Nanobody design against molybdopterin synthase sulfur carrier subunit

The target was a bacterial molybdopterin synthase sulfur carrier subunit: MITVHIKLFALGRELIGTGELDWNCPEGTTVETLLKQLKNEYPRFAELTSFLTAVNMEYVEPNTALKDGDEVAIIPPVSGG

The starting nanobody, numbered sequentially rather than by an antibody scheme: QVQLVESGGGLVQPGGSLRLSCAASGILGDIGIAGWYRQAPGKQRELVARSILGELTKYADSVKGRFTISRDNDKSTVYLQMNSLKPEDTAVYYCNIVGFDRGTGKPVPSWGQGTQVTVSS

Modelled complex:
């Protein structure tokens, strides 16, 4: 089991109810699998129809494997300001 | 498909300042991730600065306190303010933007072609 640190912004923060979330998952879990797990736990997360994902502040493909202690940012489009 | 244009590089004396700009085409809407990288001759490309939504920033240790990343969303432009420049800052600087396509809303990663910064007396 590994623990990853999920960071949530804008609409994602509102839909899940927090800006930060620690997530326990099996070794070898991918970003894609993590997102499916989030949708299962937080059904309203499916309302976020457009976003990108960063691991340790780097844009990643969905099949990227996660490591213990990774920071996973879920970044929806937002008005800049 | 998205073209980024870096500008603002050049020759500057040690202790000087430069402001790099990185302009995206009108295809991109919101900017999610913005970053600057540099590559000196004979070296691998390294991260200089990265920003997520203005809420998270990361700088290379060698530039902390001297460089500042910023953005102008109305112009789809990312900046790197470089102060107190040193000869070791000499490199080609590349911007990287992951933005959202205005038409599809999908994330689009893009790189610039680079702008030369030379710090020499």
């Amino acid at each position: 089991m590994i623990t990853v640190h999920i960071k949530l912004f804008a609409l994602g923060r509102e839909l899940i109810g927090t800006g930060e979330l620690d997530w326990n998952c099996p070794e070898g879990t991918t970003v894609e699998t993590l997102l499916k797990q989030l949708k299962n736990e937080y059904p309203r997360f499916a309302e976020l129809t457009s976003f990108l994902t960063a691991v340790n502040m780097e844009y990643v493909e969905p099949n990227t494997a996660l490591k213990d202690g990774d920071e996973v940012a879920i970044i929806p489009p937002v008005s800049g300001g | 498909q998205v073209q980024l244009v870096e500008s603002g590089g050049g020759l500057v004396q040690p202790g000087g300042s430069l402001r790099l700009s990185c302009a995206a085409s009108g295809i991109l809407g919101d900017i999610g991730i913005a970053g600057w990288y540099r590559q000196a001759p004979g070296k691998q490309r390294e991260l200089v600065a990265r920003s997520i939504l203005g809420e998270l920033t990361k700088y290379a240790d060698s530039v902390k306190g001297r460089f500042t990343i910023s953005r102008d969303n109305d112009k789809s432009t990312v900046y790197l303010q470089m102060n107190s420049l040193k000869p070791e800052d000499t490199a080609v600087y590349y911007c990287n933007i992951v933005g959202f396509d205005r038409g599809t809303g999908k994330p689009v990663p893009s790189w610039g072609q680079g702008t030369q910064v030379t710090v020499s007396s």

All structures and binding effects described here were predicted by computation, and none was measured.

The first mutant, p.Asp30Leu + p.Arg50Asp + p.Phe100Asp, came out far behind the start in the prediction. No reliable binding geometry emerged, so the start remained the working design. There, binder Asp30 hydrogen-bonded to the backbone of target Val78, Arg50 formed a salt bridge with target Glu58, and Phe100 lay against target Phe51, Leu52, Pro76 and Pro77. Placing carboxylates beside an acid and on a nonpolar patch was plausibly costly.

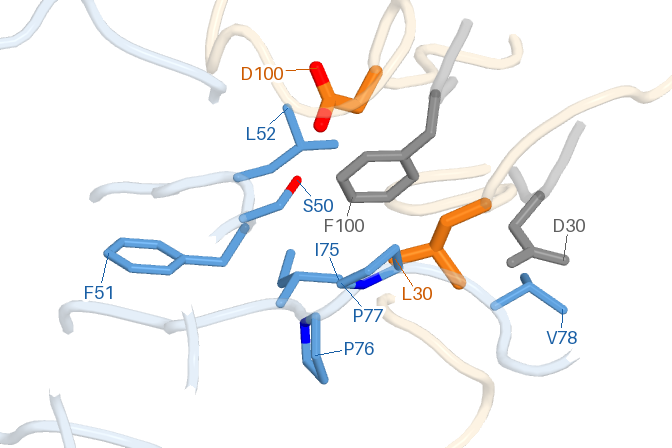
Binder p.Phe100Asp and p.Asp30Leu near target Phe51, Leu52, Pro77 and Val78, with old side chains gray, new ones orange and target residues blue. The close-ups each come from a single predicted structure, whose polar contacts are dashed; the text follows the consensus of the predictions, so the two can differ.

With p.Asp30Lys + p.Leu53Ile + p.Pro107Asp, the modelled interface deteriorated sharply, again without a dependable pose. In the working design, Leu53 touched target Phe9 and Ile75, while Pro107 rested on target Leu52 and Tyr59. Burying an aspartate there would mean stripping away its water, a possible penalty that could not be separated from the other replacements.

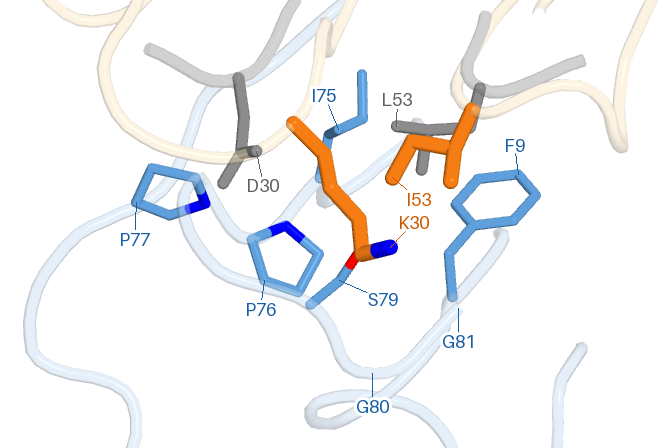
Binder p.Asp30Lys and p.Leu53Ile near target Phe9, Ile75, Pro77 and Gly80.

The mutant p.Gly32Thr + p.Leu56Phe + p.Gly105Ser came out behind in the prediction. Binder Thr32 met target Ile75, Phe56 added target Lys7 and Glu71 to the leucine's partners Phe9 and Met57, and Ser105 kept a hydrogen bond to target Ser50. However, binder Ile33 and Val98 both lost target Leu52. Extra bulk may have gained peripheral contacts at the expense of central ones.

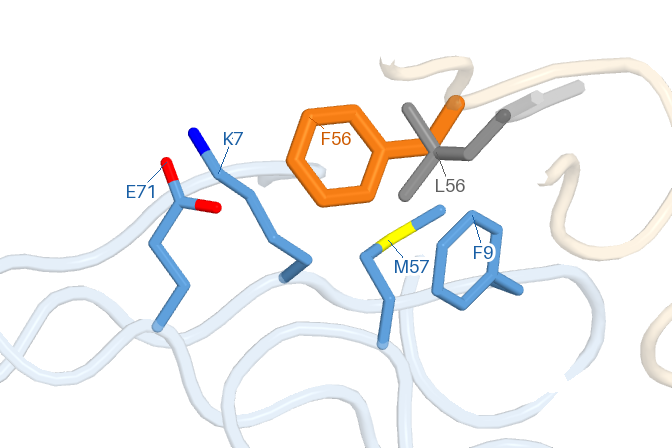
Binder p.Leu56Phe near target Lys7, Phe9, Met57 and Glu71.

For p.Gly32Leu + p.Glu55Lys + p.Phe100Ile, the modelled interface deteriorated. Binder Leu32 reached target Leu52, Ile75 and Pro77, where glycine had hardly made contact, but Ile100 retained only Pro77 of the ring's partners. Binder position 55 also lost its salt bridge to target Arg13. One reading was that leucine was too large for position 32 and displaced neighbouring binder side chains.

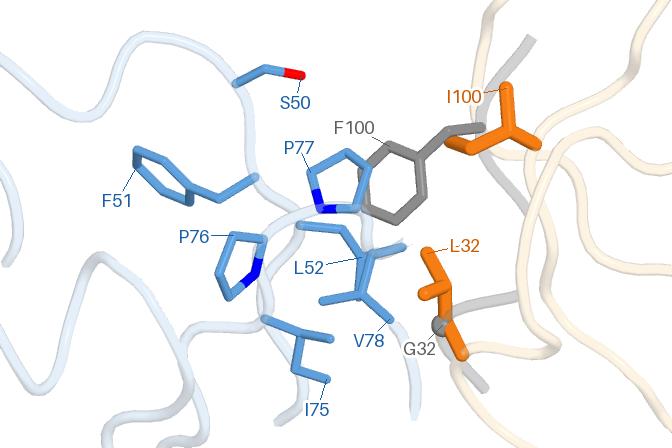
Binder p.Phe100Ile and p.Gly32Leu near target Phe51, Leu52, Ile75 and Pro77.

The combination p.Gly32Ser + p.Val98Ile + p.Phe100Pro fell behind in the prediction. Binder Ser32 engaged the target no more than glycine had, Ile98 kept target Tyr59 but lost Leu52, and Pro100 only grazed target Pro77. Proline has a short reach and constrains the backbone, so it probably covered this nonpolar patch poorly.

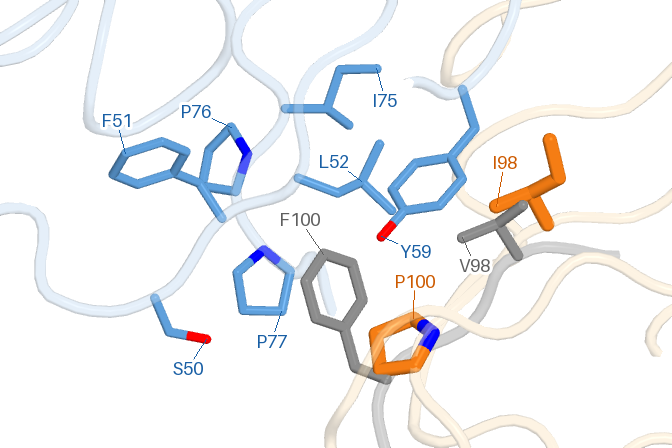
Binder p.Phe100Pro and p.Val98Ile near target Leu52, Tyr59, Pro76 and Pro77.

After p.Leu53Val + p.Leu56Met + p.Pro107Thr, the modelled interface deteriorated. Binder Met56 preserved the contacts with target Phe9 and Met57, but the shorter Val53 no longer reached target Ile75, and Thr107 lost target Tyr59. Modest substitutions had thinned the hydrophobic packing, which may explain the result.

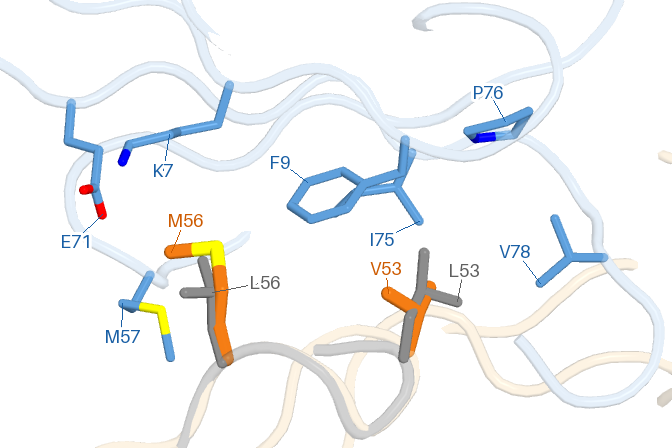
Binder p.Leu53Val and p.Leu56Met near target Phe9, Met57 and Ile75.

The mutant p.Gly32Ala + p.Ile52Leu + p.Val98Gly came out about level in the prediction and was not kept. Binder Ala32 settled against target Leu52 and Ile75, and the new leucine retained isoleucine's partners, target Phe9, Met57 and Ile75. Binder Gly98 gave up target Tyr59 and most contact with Leu52. A gain and a loss may have cancelled.

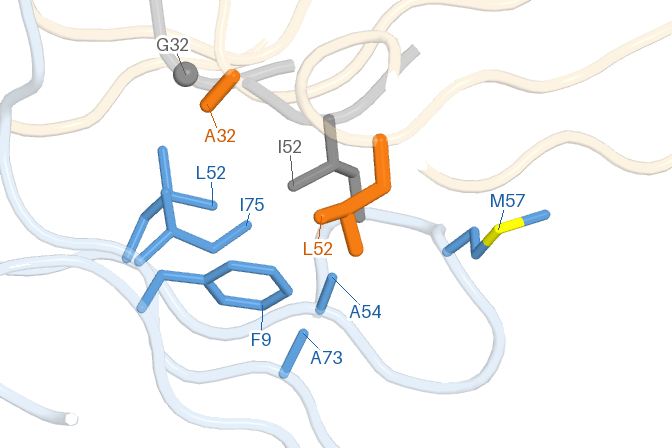
Binder p.Ile52Leu and p.Gly32Ala near target Phe9, Leu52, Met57 and Ile75.

With p.Asp30Glu + p.Leu53Phe + p.Glu55Asp, the design came out behind in the prediction. Binder Phe53 extended its packing to target Pro76 and Val78, while Glu30 lost target Pro77 and the hydrogen bond to Val78. The shorter Asp55 lost the salt bridge to target Arg13. The larger ring may have crowded binder position 30, since both touched the same target valine.

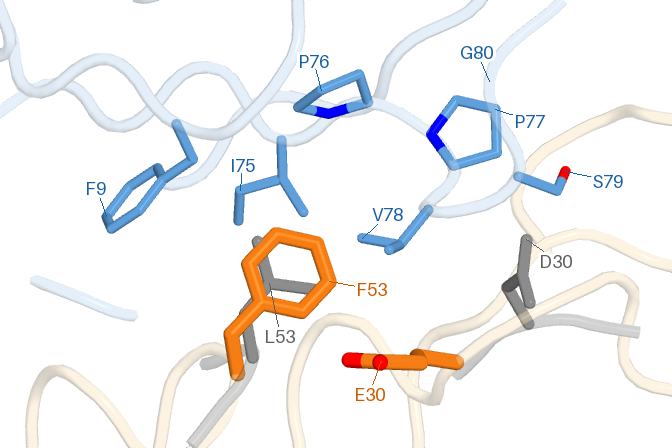
Binder p.Leu53Phe and p.Asp30Glu near target Phe9, Ile75, Pro76 and Val78.

On its own, p.Phe100Ile left the modelled interface essentially unchanged in quality and was not adopted. Isoleucine exchanged target Phe51 and Pro76 for Ile75 while keeping Leu52 and Pro77, although binder Ile33 and Val98 lost some packing. An aromatic ring therefore seemed unnecessary if another sizeable hydrophobe took its place. This replacement alone could not account for the earlier setback that included it.

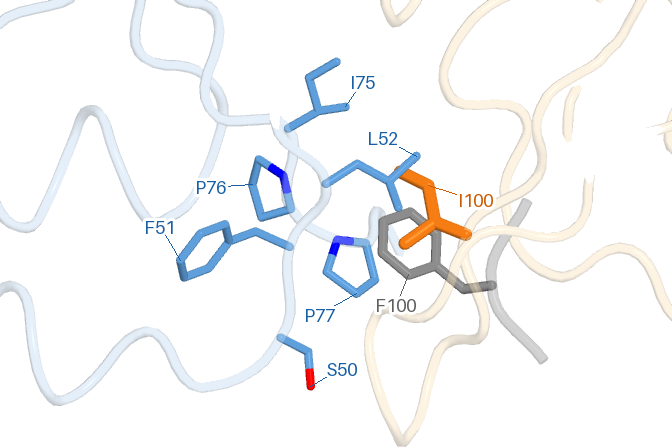
Binder p.Phe100Ile near target Phe51, Leu52, Ile75 and Pro77.

The pair p.Arg50Phe + p.Pro107Tyr made the modelled interface deteriorate. Binder Phe50 touched target Met57 and Ile75 but could reproduce neither arginine's hydrogen bond to the Met57 backbone nor its salt bridge to target Glu58. Binder Tyr107 traded target Tyr59 for Pro77, and the nanobody shifted on the target. Perhaps tyrosine could not fit where the compact proline had sat.

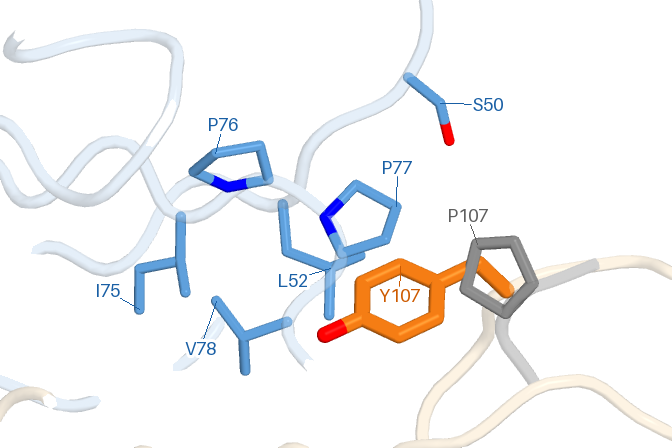
Binder p.Pro107Tyr near target Leu52, Ile75 and Pro77, with the old binder laid onto the new pose.

The single replacement p.Ile33Arg came out behind in the prediction. Binder Ile33 had lain against target Leu52, Tyr59 and Ile75. Arginine abandoned these for a salt bridge with target Glu58 and a hydrogen bond to the target Met57 backbone, a bond that binder Arg50 lost. The new polar contacts apparently duplicated a neighbour's role while sacrificing valuable hydrophobic packing.

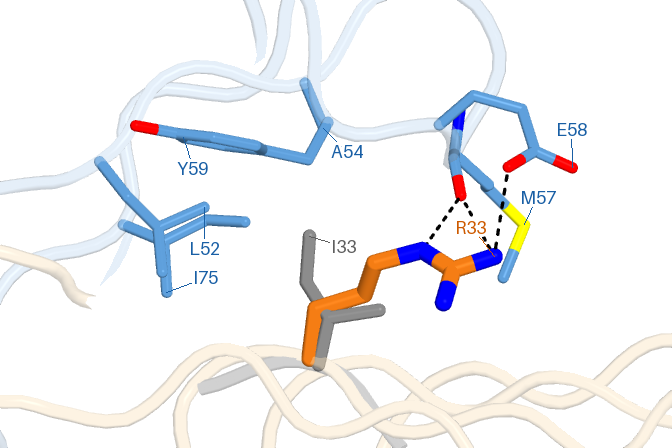
Binder p.Ile33Arg near target Leu52, Met57, Glu58, Tyr59 and Ile75.

For p.Arg50Phe + p.Thr57Ser, the prediction showed little difference, and the working design stayed. Binder Phe50 retained packing on target Met57 without arginine's polar bonds, and position 57 lost an already marginal contact. The salt bridge to target Glu58 thus appeared dispensable, casting more suspicion on binder Tyr107 in the earlier pair.

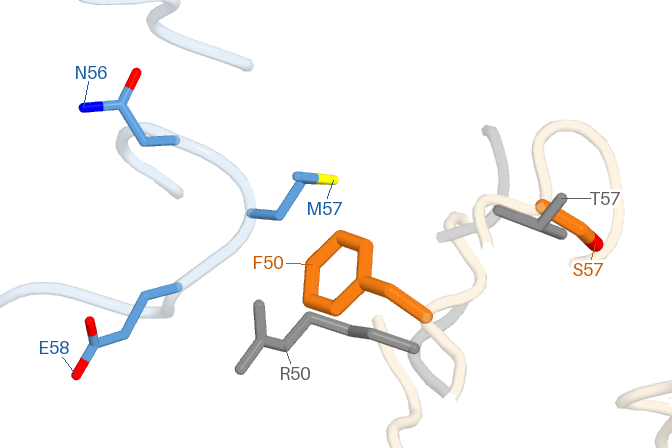
Binder p.Arg50Phe and p.Thr57Ser near target Asn56, Met57 and Glu58.

The mutant p.Asp30Glu + p.Gly105Lys + p.Pro109Gly roughly tied in the prediction and was set aside. Binder Glu30 this time preserved aspartate's contacts with target Pro77 and Val78. Binder Lys105 still bonded to target Ser50 through its backbone, which requires no particular side chain. Binder Gly109 lost proline's contact with target Tyr59, with no evident net cost.

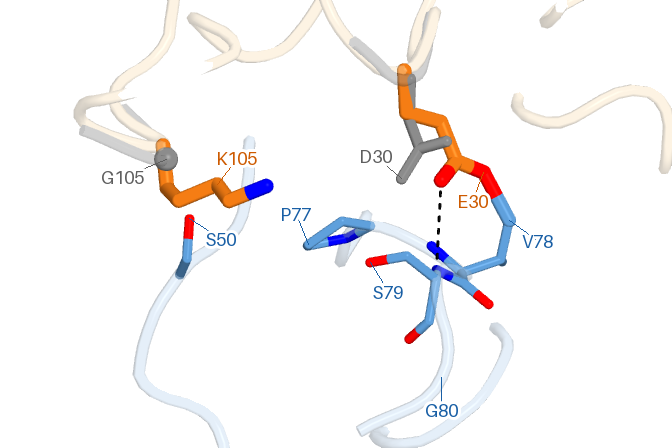
Binder p.Asp30Glu and p.Gly105Lys near target Ser50, Pro77 and Val78.

With p.Leu28Ser + p.Gly105Asp, the modelled interface improved, and this mutant became the working design. Binder position 28 had no persistent target contact before or after, and Asp105 only brushed target Ser50, without the former hydrogen bond. Binder Asp30 lost target Pro77 and now bonded to target Val78 backbone to backbone. The contacts did not explain the gain.

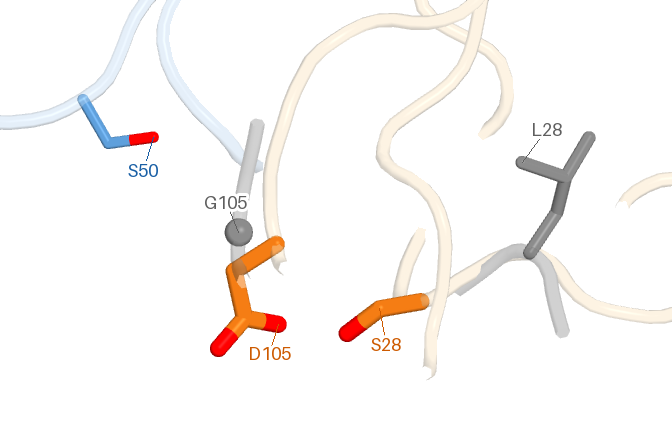
Binder p.Gly105Asp and p.Leu28Ser, with target Ser50.

Added to that design, p.Gly32Ala came out ahead in the prediction and was carried forward. Glycine had only skimmed target Ile75, whereas alanine rested on target Leu52; elsewhere, binder Leu56 lost target Met57. A methyl group probably filled a small nonpolar gap and may have steadied CDR1. Serine, threonine and leucine here had appeared only in combinations that fell behind, consistent with a preference for something small and nonpolar.

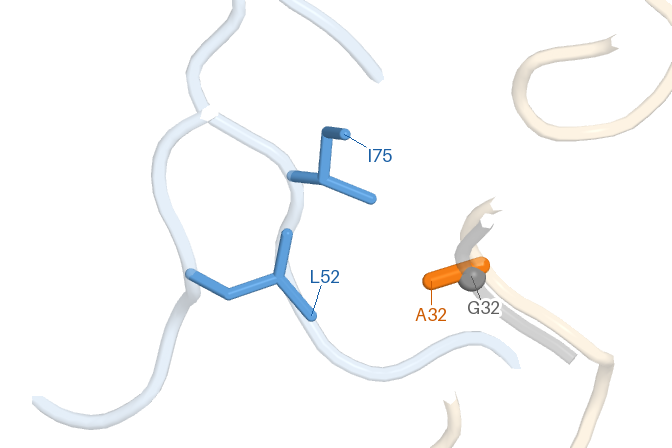
Binder p.Gly32Ala near target Leu52 and Ile75.

The modelled interface improved with p.Ser51Glu + p.Glu55Lys + p.Lys58Arg, and all three entered the working design. Binder position 51 stayed marginal to target Met57, and Arg58 lay against that methionine as lysine had. Binder Lys55 lost the salt bridge to target Arg13 and most contact with Phe9, so that bridge was evidently not required. A new hydrogen bond from binder framework Tyr37 to target Glu58 may have helped, but no single replacement could be credited.

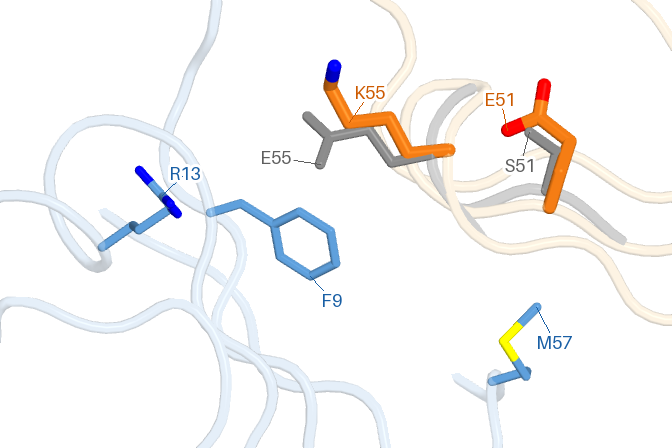
Binder p.Glu55Lys and p.Ser51Glu near target Phe9, Arg13 and Met57.

The mutant p.Leu56Gly + p.Arg58Phe + p.Phe100Val came out far behind in the prediction, with no trustworthy pose. In the working design, Leu56 covered target Lys7 and Phe9, Arg58 touched target Met57, and Phe100 spanned target Phe51, Leu52, Pro76 and Pro77. Shrinking hydrophobic side chains in CDR2 and CDR3 together may have removed too much support.

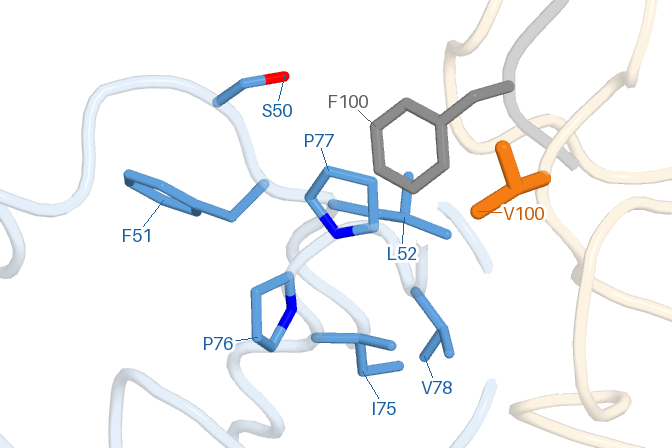
Binder p.Phe100Val near target Phe51, Leu52, Pro76 and Pro77.

After p.Leu56Ile + p.Phe100Pro, the modelled interface deteriorated severely. Binder Ile56 kept target Lys7 and Phe9 and added Met57, but Pro100 again scarcely reached target Pro77. Binder Arg58 gained a salt bridge to target Glu71, while Tyr37 lost its bond to target Glu58. Uncovering the patch beneath binder position 100 was the likeliest cause, though proline was never tested alone.

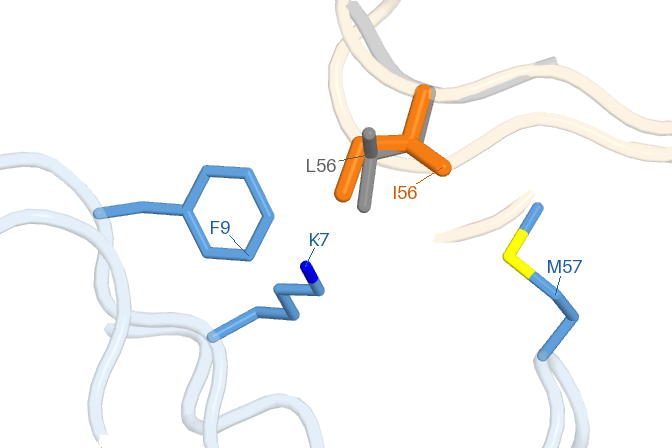
Binder p.Leu56Ile near target Lys7, Phe9 and Met57.

The best design overall carried p.Leu28Ser + p.Gly32Ala + p.Ser51Glu + p.Glu55Lys + p.Lys58Arg + p.Gly105Asp. It came out far ahead of the start in the prediction, with a confidently modelled interface.

Its sequence was: QVQLVESGGGLVQPGGSLRLSCAASGISGDIAIAGWYRQAPGKQRELVAREILGKLTRYADSVKGRFTISRDNDKSTVYLQMNSLKPEDTAVYYCNIVGFDRGTDKPVPSWGQGTQVTVSS

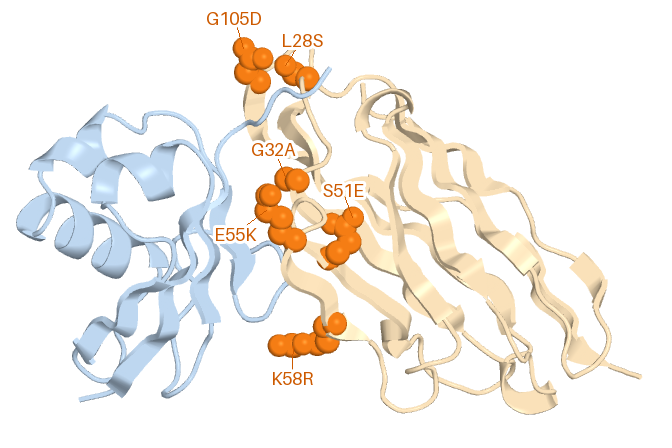
The whole final complex, with the target pale blue, the binder pale orange and side chains differing from the start as orange spheres.

The predictions favored a binder that covered the target's nonpolar surface with closely fitted side chains. Binder Ile33, Val98 and Pro107 occupied the region around target Leu52 and Tyr59, with a small alanine preferred at binder position 32. Aliphatic residues at binder positions 52, 53 and 56 surrounded target Phe9, with the first two also reaching Ile75. Binder position 100 called for a substantial hydrophobe, phenylalanine or isoleucine, against target Leu52 and Pro77. Around this core, binder Asp30 bonded to the backbone of the target's tail, and Tyr37 and Arg50 engaged target Glu58, although the salt bridges from binder positions 50 and 55 appeared optional.

The predictions argued against arginine at binder position 33. Less directly, because these came in combinations, they disfavored bulk at 32, proline, valine or aspartate at 100, and the replacements tried for Leu53, Leu56 and Pro107. Added contacts and salt bridges tended not to pay when the central packing was lost.